Designing a minibinder for a Spirochaetota nucleotidyl transferase domain

The target is a polymerase nucleotidyl transferase domain-containing protein from Spirochaetota.

Target sequence: MDAFEKIRYNGIKIDKETITVIARKYGIKELSVFGSSIRDDFNENSDIDFLVVFDSSKEISLFDLLEIEQYFEDKLGRRVDLVEADGLVNPIRKKEILNTKMVLYVA

Starting binder: NRVIERQLRQLERFVREVERRLDRGELSGRELREEEDLLRRLIRFLERRIRDDDDFSPRELANFQRALDEAQRLVEEIFARNQ

Predicted complex (target, then binder):
């Protein structure tokens, strides 16, 4: 089951074209879902967790991250938690996320 | 962690700039609402990052909380002024 099918099962509806728009604007190299978004305990109160990797030639500001987060919240109609892969501090949490994530987009 | 440190420096710089404009009377009522909204979103974003990733040193957490406390004080000042 691919990532789009998995999150669709949890009621999360988004297509690749919607992702491509924002990814081209900000130089997103990879976008993935993780956490409850891909688990059976996802519910109406769950945030949608995205893991993002940017092109290394891009300098992404805090304000850019808020714009990207807002873009997805507007498209999905629910809270989005956008996490930069390079910003993960806890090595155990980072390993778990990287081992369980499902990729939606690769540039 | 360089990403979060950079983000907190960006917040601190933004807070100082908004404070400066506020002190000089350079913000209209609409601009005050816009700055308040943006500050609240920035604070929430960073609080989630710090809360969700708990492998920070006590010194790092103190620095992060100090920056967030400064931002929160500015939010409260803008809110009170724009009432």
């Amino acid at each position: 089951m691919d990532a789009f099918e998995k999150i669709r099962y949890n009621g999360i509806k988004i297509d690749k074209e919607t992702i491509t728009v924002i990814a081209r604007k900000y130089g997103i190299k990879e976008l993935s879902v993780f956490g409850s978004s891909i688990r059976d305990d996802f519910n109406e109160n769950s945030d949608i967790d995205f893991l993002v990797v940017f092109d290394s030639s891009k300098e992404i500001s805090l304000f850019d991250l808020l714009e990207i987060e807002q873009y997805f919240e507007d498209k999905l109609g629910r809270r989005v938690d956008l996490v930069e892969a390079d910003g993960l501090v806890n090595p155990i949490r980072k390993k778990e996320i990287l081992n369980t994530k499902m990729v939606l987009y690769v540039a | 962690n360089r990403v979060i440190e950079r983000q907190l420096r960006q917040l601190e710089r933004f807070v100082r700039e908004v404070e400066r404009r506020l002190d000089r009377g350079e913000l209209s009522g609409r601009e005050l609402r816009e700055e308040e909204d943006l500050l609240r979103r920035l604070i929430r974003f960073l609080e989630r990052r710090i809360r969700d990733d708990d492998d920070f040193s006590p010194r790092e957490l103190a620095n992060f909380q100090r920056a967030l406390d400064e931002a929160q004080r500015l939010v409260e000042e803008i809110f009170a002024r724009n009432q």

All structures and binding effects here are predictions from modelling, not measurements.

Q: The starting binder is the first parent sequence, the best design so far. Its R6 grazes target I60, while Q7 in helix 1 touches target L62 and L42 in helix 2 touches target L62, F63 and L66. What does R6S/Q7Y/L42F do?

A: The modelled interface is about as good as before, so the parent stays. Y7 adds contact with target L65 and a hydrogen bond to E84, and F42 keeps leucine's partners. S6 makes no lasting contact and binder L46 loses target L62, so gains and losses may cancel.

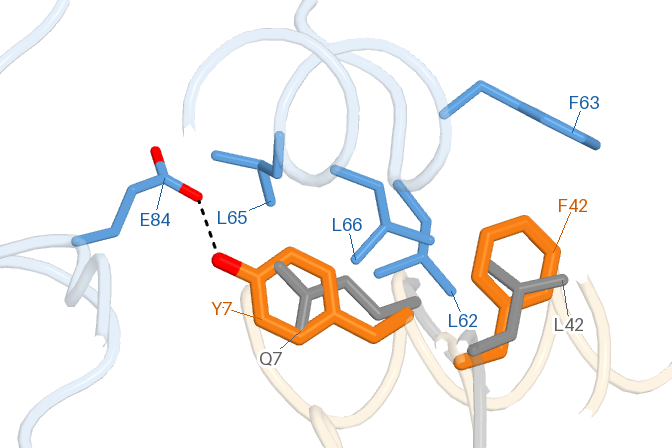
L42F and Q7Y near target L62, F63, L65, L66 and E84, with old side chains gray, new ones orange and target residues blue. Dashes in these pictures mark polar contacts in a single prediction; the description keeps to bonds found in a majority of the models.

Q: Binder R44, in helix 2, lies near the similarly charged target R79, and F56, in the following loop, rests on target V89. How does R44H/F56L fare?

A: The modelled interface deteriorates. H44 trades the repulsion for a hydrogen bond to R79, but L56 no longer holds V89. Losing that hydrophobic contact may cost more than the bond gains.

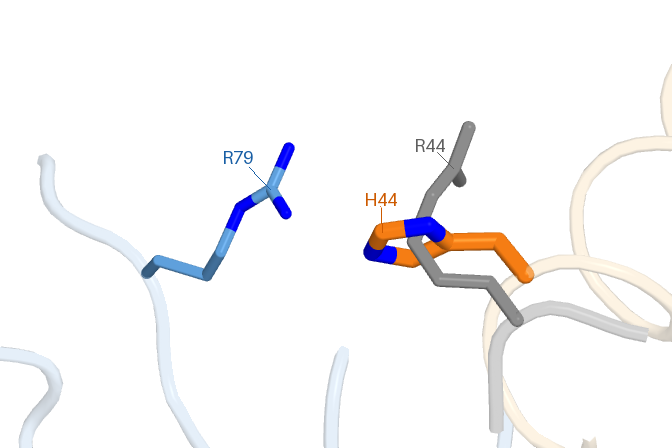
R44H beside target R79.

Q: Binder F45, in helix 2, lies against target L62, L65, L66 and E69, and loop residue D54 hydrogen-bonds to target N90. What follows from F45D/D54N?

A: This variant's modelled interface deteriorates sharply. D45 abandons the leucines and puts a negative charge near E69, while N54 only brushes N90. Binder R41 and R49 form salt bridges with E69, but these probably cannot replace a ring covering a hydrophobic surface.

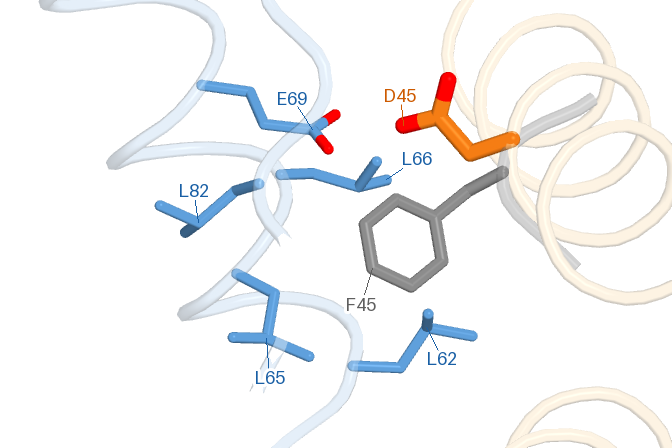
F45D with target L62, L65, L66 and E69.

Q: Binder V3, in helix 1, touches target D86 and G87, and F45 spans the target's leucines and E69. What about V3I/F45W?

A: The modelled interface deteriorates here. I3 keeps the same partners, and W45 still meets the leucines but loses E69. The larger ring may fit less well, though the substitutions were not tested separately.

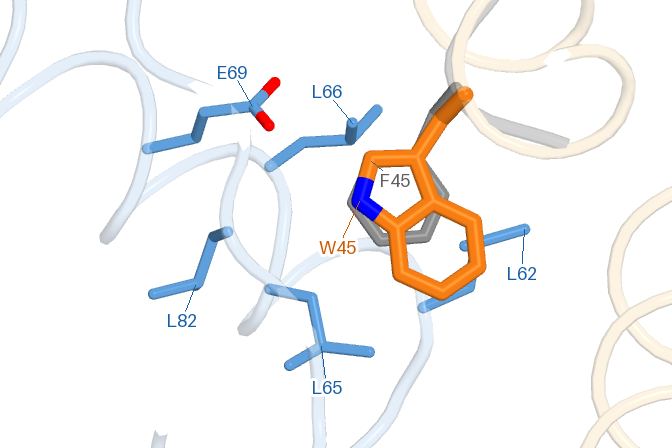
F45W with target L62, L65, L66 and E69.

Q: Near F45 and its leucine contacts, binder R48 forms salt bridges with target E69 and D81, while F56 touches target V89. What is the effect of F45I/R48K/F56Y?

A: A large deterioration of the modelled interface follows. I45 loses L62 and L65, K48 bridges only to D81, and Y56 keeps V89. A short, branched side chain probably cannot span the leucines as phenylalanine does, and the lost salt bridge may add to the cost.

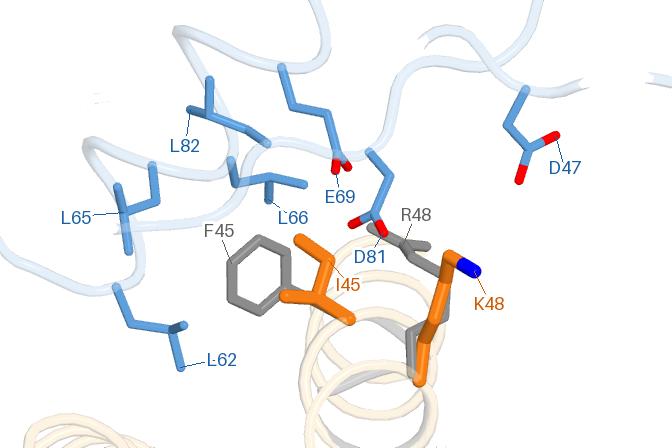
F45I and R48K with target L62, L65, L66, E69 and D81.

Q: Binder Q7 touches target L62, and L38, in helix 2, touches target F63. How does Q7V/L38V compare with the parent sequence?

A: The modelled interface deteriorates greatly. V38 still meets F63, but V7 hardly reaches L62, and binder D52 and D53 lose backbone hydrogen bonds with target R93 and V89. Valine is short and forms helices poorly, so both reach and helix stability may suffer.

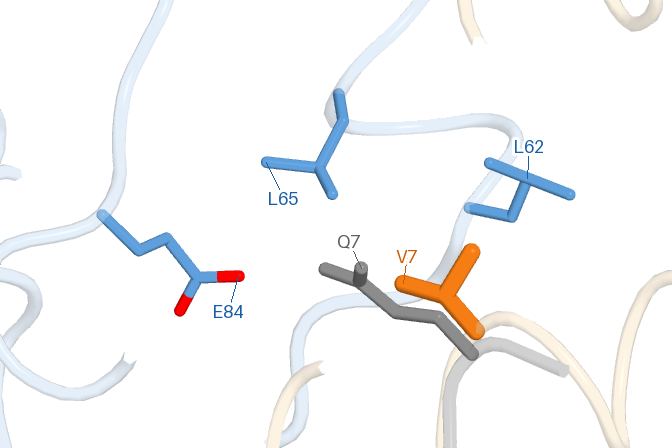
Q7V near target L62, L65 and E84.

Q: Binder Q10, in helix 1, touches target S61 and hydrogen-bonds to the backbone of L62, while F56 lies on target V89. What comes of Q10N/F56W?

A: The modelled interface improves, and this variant becomes the parent sequence. N10 keeps those interactions and also nestles against L62, while W56 stays on V89. Binder N1, V3 and R6 gain contacts too. The shorter amide may let helix 1 sit closer, although the larger ring at 56 could also contribute.

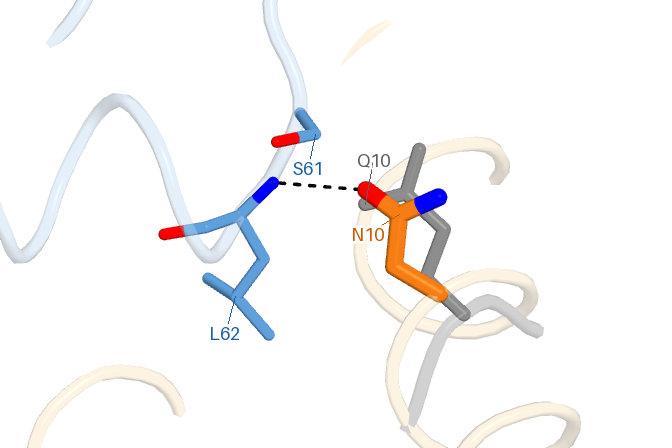
Q10N beside target S61 and L62.

Q: Binder loop residue D53 hydrogen-bonds to the backbone of target V89 and N90 and forms a salt bridge with R93. F45 still covers the target's leucines. What happens with F45L/D53W?

A: The modelled interface deteriorates severely. L45 reaches only L66, and W53 touches V89 without any of the aspartate's polar bonds. Binder W56 also loses V89. Both regions probably suffer, so hydrophobicity alone seems insufficient.

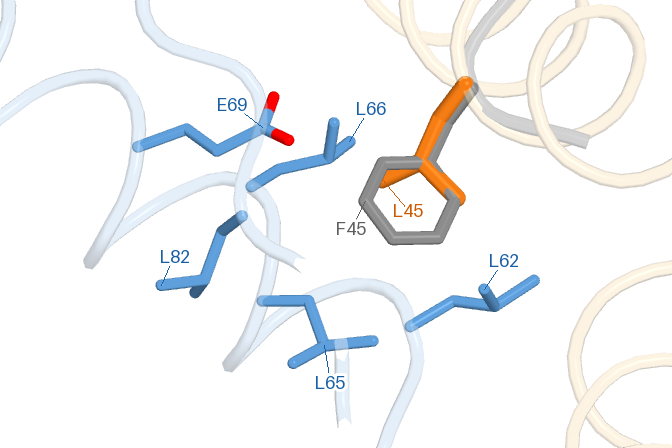
F45L with target L62, L65, L66 and E69.

Q: Binder F14, in helix 1, touches target F63, F45 meets the target's leucines and E69, and D53 grips the target's V89–N90 loop. What does F14K/F45Y/D53E do?

A: With these substitutions the modelled interface improves, and all are carried forward. Y45 keeps the ring's contacts and adds a hydrogen bond to the backbone of target L82. E53 keeps its polar bonds and reaches target L88, while K14 still lies against F63. Extending useful side chains without changing their character probably helps, though no substitution can be credited alone.

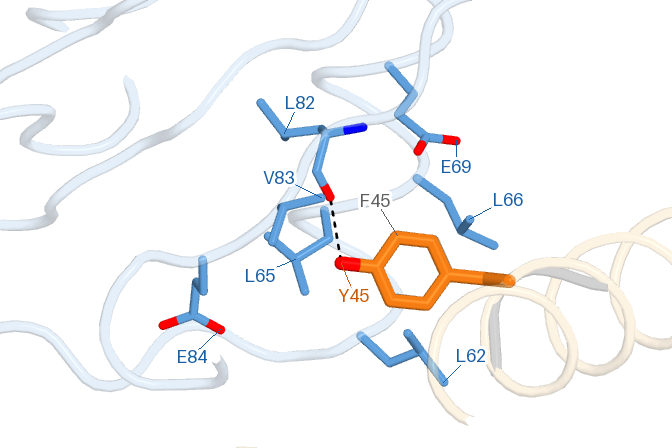
F45Y with target L62, L65, L66, E69 and L82.

Q: Binder Q7 now touches target L62 and L65, and L42 touches target L62, F63 and L66. How does Q7L/L42A fare?

A: The modelled interface improves, making this the new parent sequence. L7 keeps the same partners, and A42 retains L62 and F63 but gives up L66. Leucine plausibly suits this greasy surface better than a polar amide, and it is longer than the valine tried earlier. Alanine's own contribution is unclear.

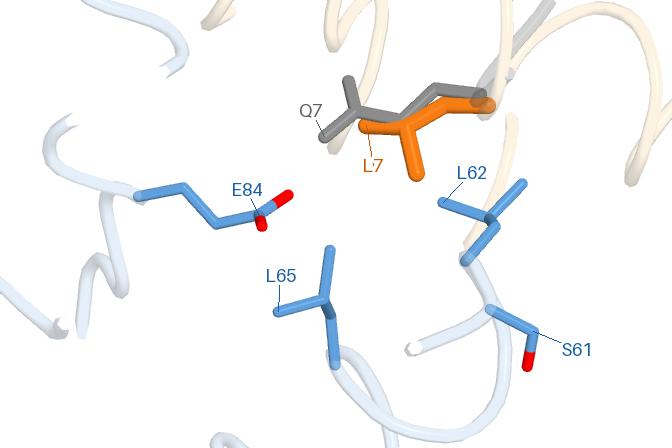
Q7L with target S61, L62, L65 and E84.

Q: Along binder helix 2, A42 touches target L62 and F63, Y45 covers the leucines and bonds to target L82, and R48 pairs with target E69 and D81. What results from A42F/Y45I/R48Q?

A: The modelled interface deteriorates drastically, and the binder cannot be placed reliably enough to read its contacts. Phenylalanine at 42 was tolerated earlier, so losing the ring at 45 and the charge at 48 is the likelier cause.

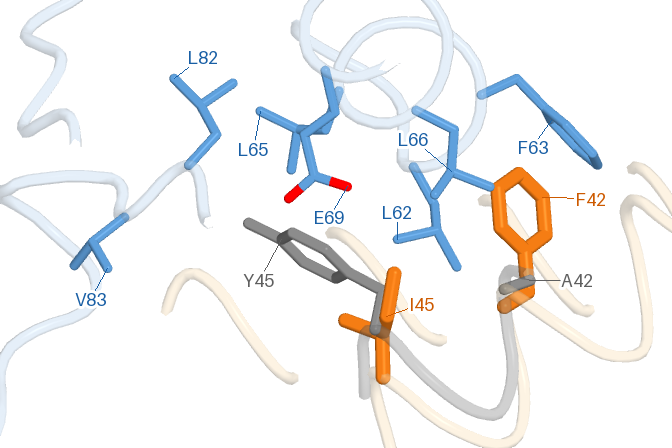
A42F and Y45I with target L62, F63, L65, L66 and E69.

Q: Binder L11, in helix 1, only skims target L62 and F63, and L46, in helix 2, touches L62. What about L11Y/L46F?

A: The modelled interface deteriorates. Both new rings touch L62, but binder A42 loses L62 and F63, and Y45 loses target L65. Extra bulk around L62 may push the established contacts apart.

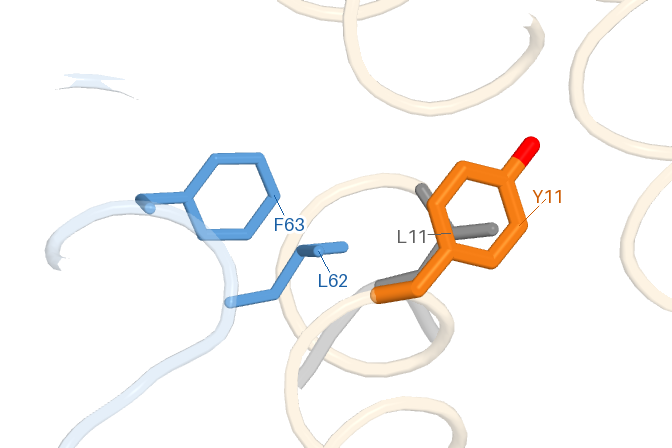
L11Y beside target L62 and F63.

Q: Binder R6 now bonds to the backbone of target I60 and pairs with E84. K14 touches target F63, and E53 binds the target's L88–N90 loop and R93. What does R6A/K14M/E53Q do?

A: This change makes the modelled interface deteriorate. M14 keeps F63, but A6 loses its hold on the target and Q53 retains only contact with V89. Removing salt bridges and hydrogen bonds at opposite ends of the site together is the likely cost.

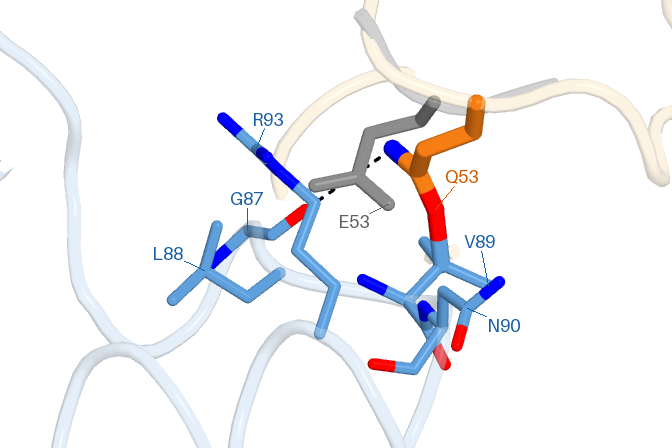
E53Q with target L88, V89, N90 and R93.

Q: Binder L38 touches target F63. D52, ending helix 2, pairs with target R93 but sits near the acidic D81, and E53 holds the target's loop. How does L38M/D52Y/E53K compare?

A: The modelled interface holds roughly level, and the parent is kept. M38 stays on F63 and K53 disengages, but Y52 lies against R93 and binder D55 hydrogen-bonds to N90. These contacts, with relief of the repulsion near D81, may compensate for losing the glutamate.

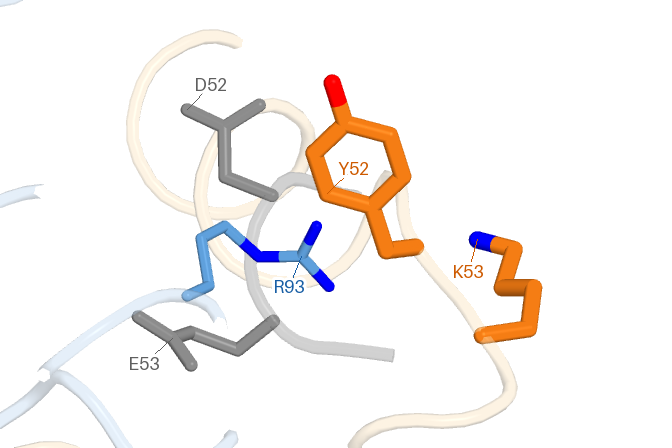
D52Y and E53K near target R93, with the old binder laid onto the new pose.

Q: Binder L8, in helix 1, and binder A62, in helix 3, have no lasting contact with the target. What is the effect of L8V/A62R?

A: There is little change in the modelled interface, and the parent stands. Neither new residue engages the target, which probably explains the tolerance.

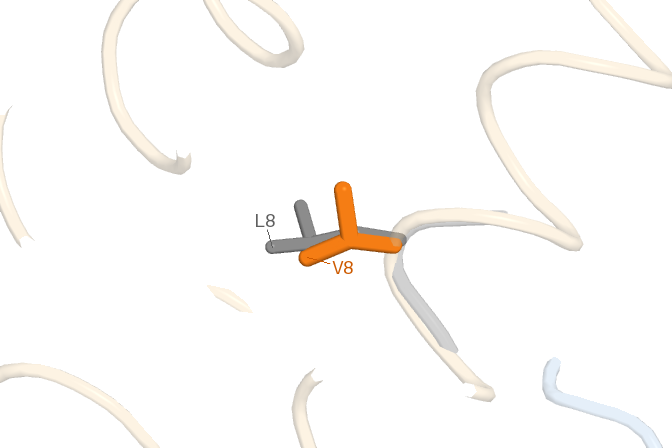
L8V, with no target residue close enough to be drawn.

Q: Binder V3 touches target E84, D86 and G87, L38 touches target F63, and R49, in helix 2, pairs with target D81. What follows from V3H/L38M/R49Y?

A: The modelled interface is about the same, so the variant is set aside. H3 loses D86 and M38 keeps F63. Y49 swaps the salt bridge for contact with G87 and a hydrogen bond to its backbone, apparently an even exchange.

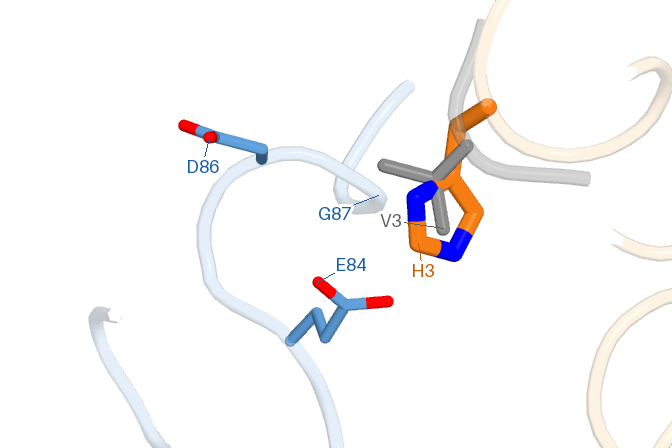
V3H with target E84, D86 and G87.

Q: Binder L11 lightly touches target L62 and F63, while K14 and L38 both meet F63. What happens with L11M/K14P/L38M?

A: The modelled interface deteriorates steeply. M11 settles against L62, and P14 and M38 still touch F63, so the contacts do not explain it. Since M38 appeared in variants that held level, the main suspect is proline, which breaks backbone hydrogen bonding and may distort helix 1.

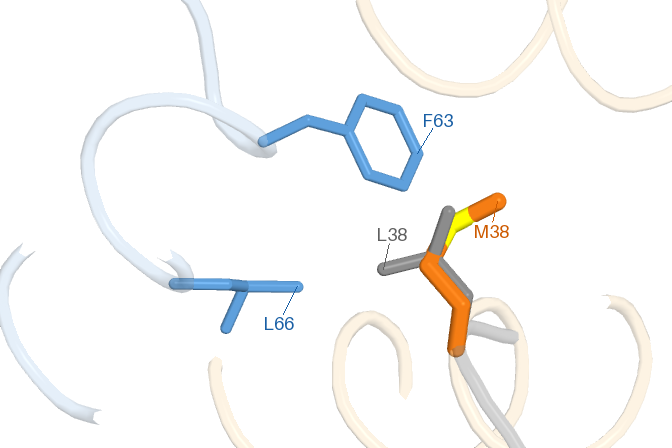
L38M with target F63 and L66.

Q: Binder R6 bonds to target I60 and E84, L7 touches target L62 and L65, and Y45 covers the target's leucines and bonds to L82. How does R6N/L7F/Y45G fare?

A: The modelled interface deteriorates heavily. F7 adds target S61, but N6 and G45 both lose touch with the target. Glycine leaves the leucines without their ring and can destabilize a helix, which probably outweighs any gain at 7.

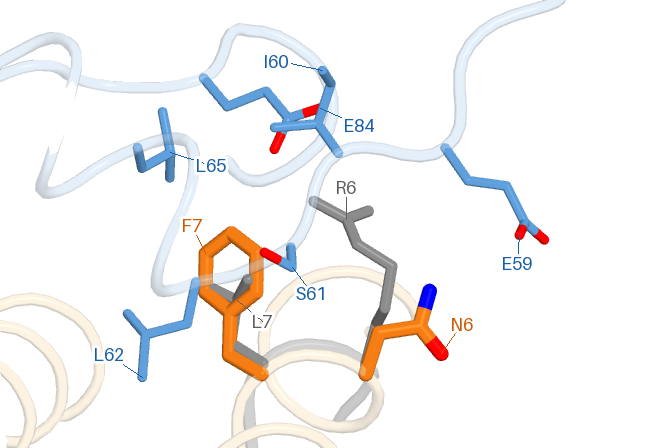
R6N and L7F with target I60, S61, L62, L65 and E84.

The best design overall carries Q7L/Q10N/F14K/L42A/F45Y/D53E/F56W. Its modelled interface is confidently predicted and greatly improved over the start.

Final binder: NRVIERLLRNLERKVREVERRLDRGELSGRELREEEDLLRRAIRYLERRIRDEDDWSPRELANFQRALDEAQRLVEEIFARNQ

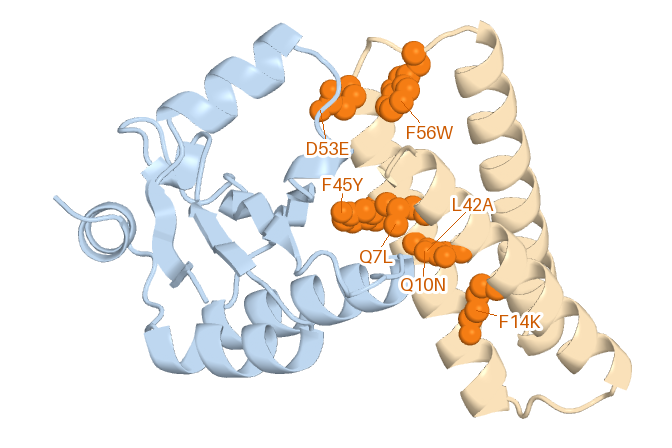
The final complex, with the target pale blue, the binder pale orange and side chains that differ from the start as orange spheres.

The predictions favor a binder that covers the target's hydrophobic L62, F63, L65 and L66. Binder position 45 appears central and prefers phenylalanine or tyrosine, the latter also bonding to the target's L82 backbone. Around it, the best design uses leucine at 7, 38 and 46, alanine at 42, lysine at 14 against target F63, and asparagine at 10 bonding to the target's L62 backbone.

At the edges, the predictions favor complementary charge: binder R6 facing target E84, and R48 facing target E69 and D81. The target's V89–N90 loop and R93 suit an acidic side chain at binder 53, though other contacts may stand in for it, with a large aromatic at 56 resting on V89.

The predictions argue against small, aliphatic, acidic or oversized residues at binder 45, paired valines at 7 and 38, added rings at both 11 and 46, and proline within helix 1. Because every variant combines substitutions, each single-position preference remains an inference.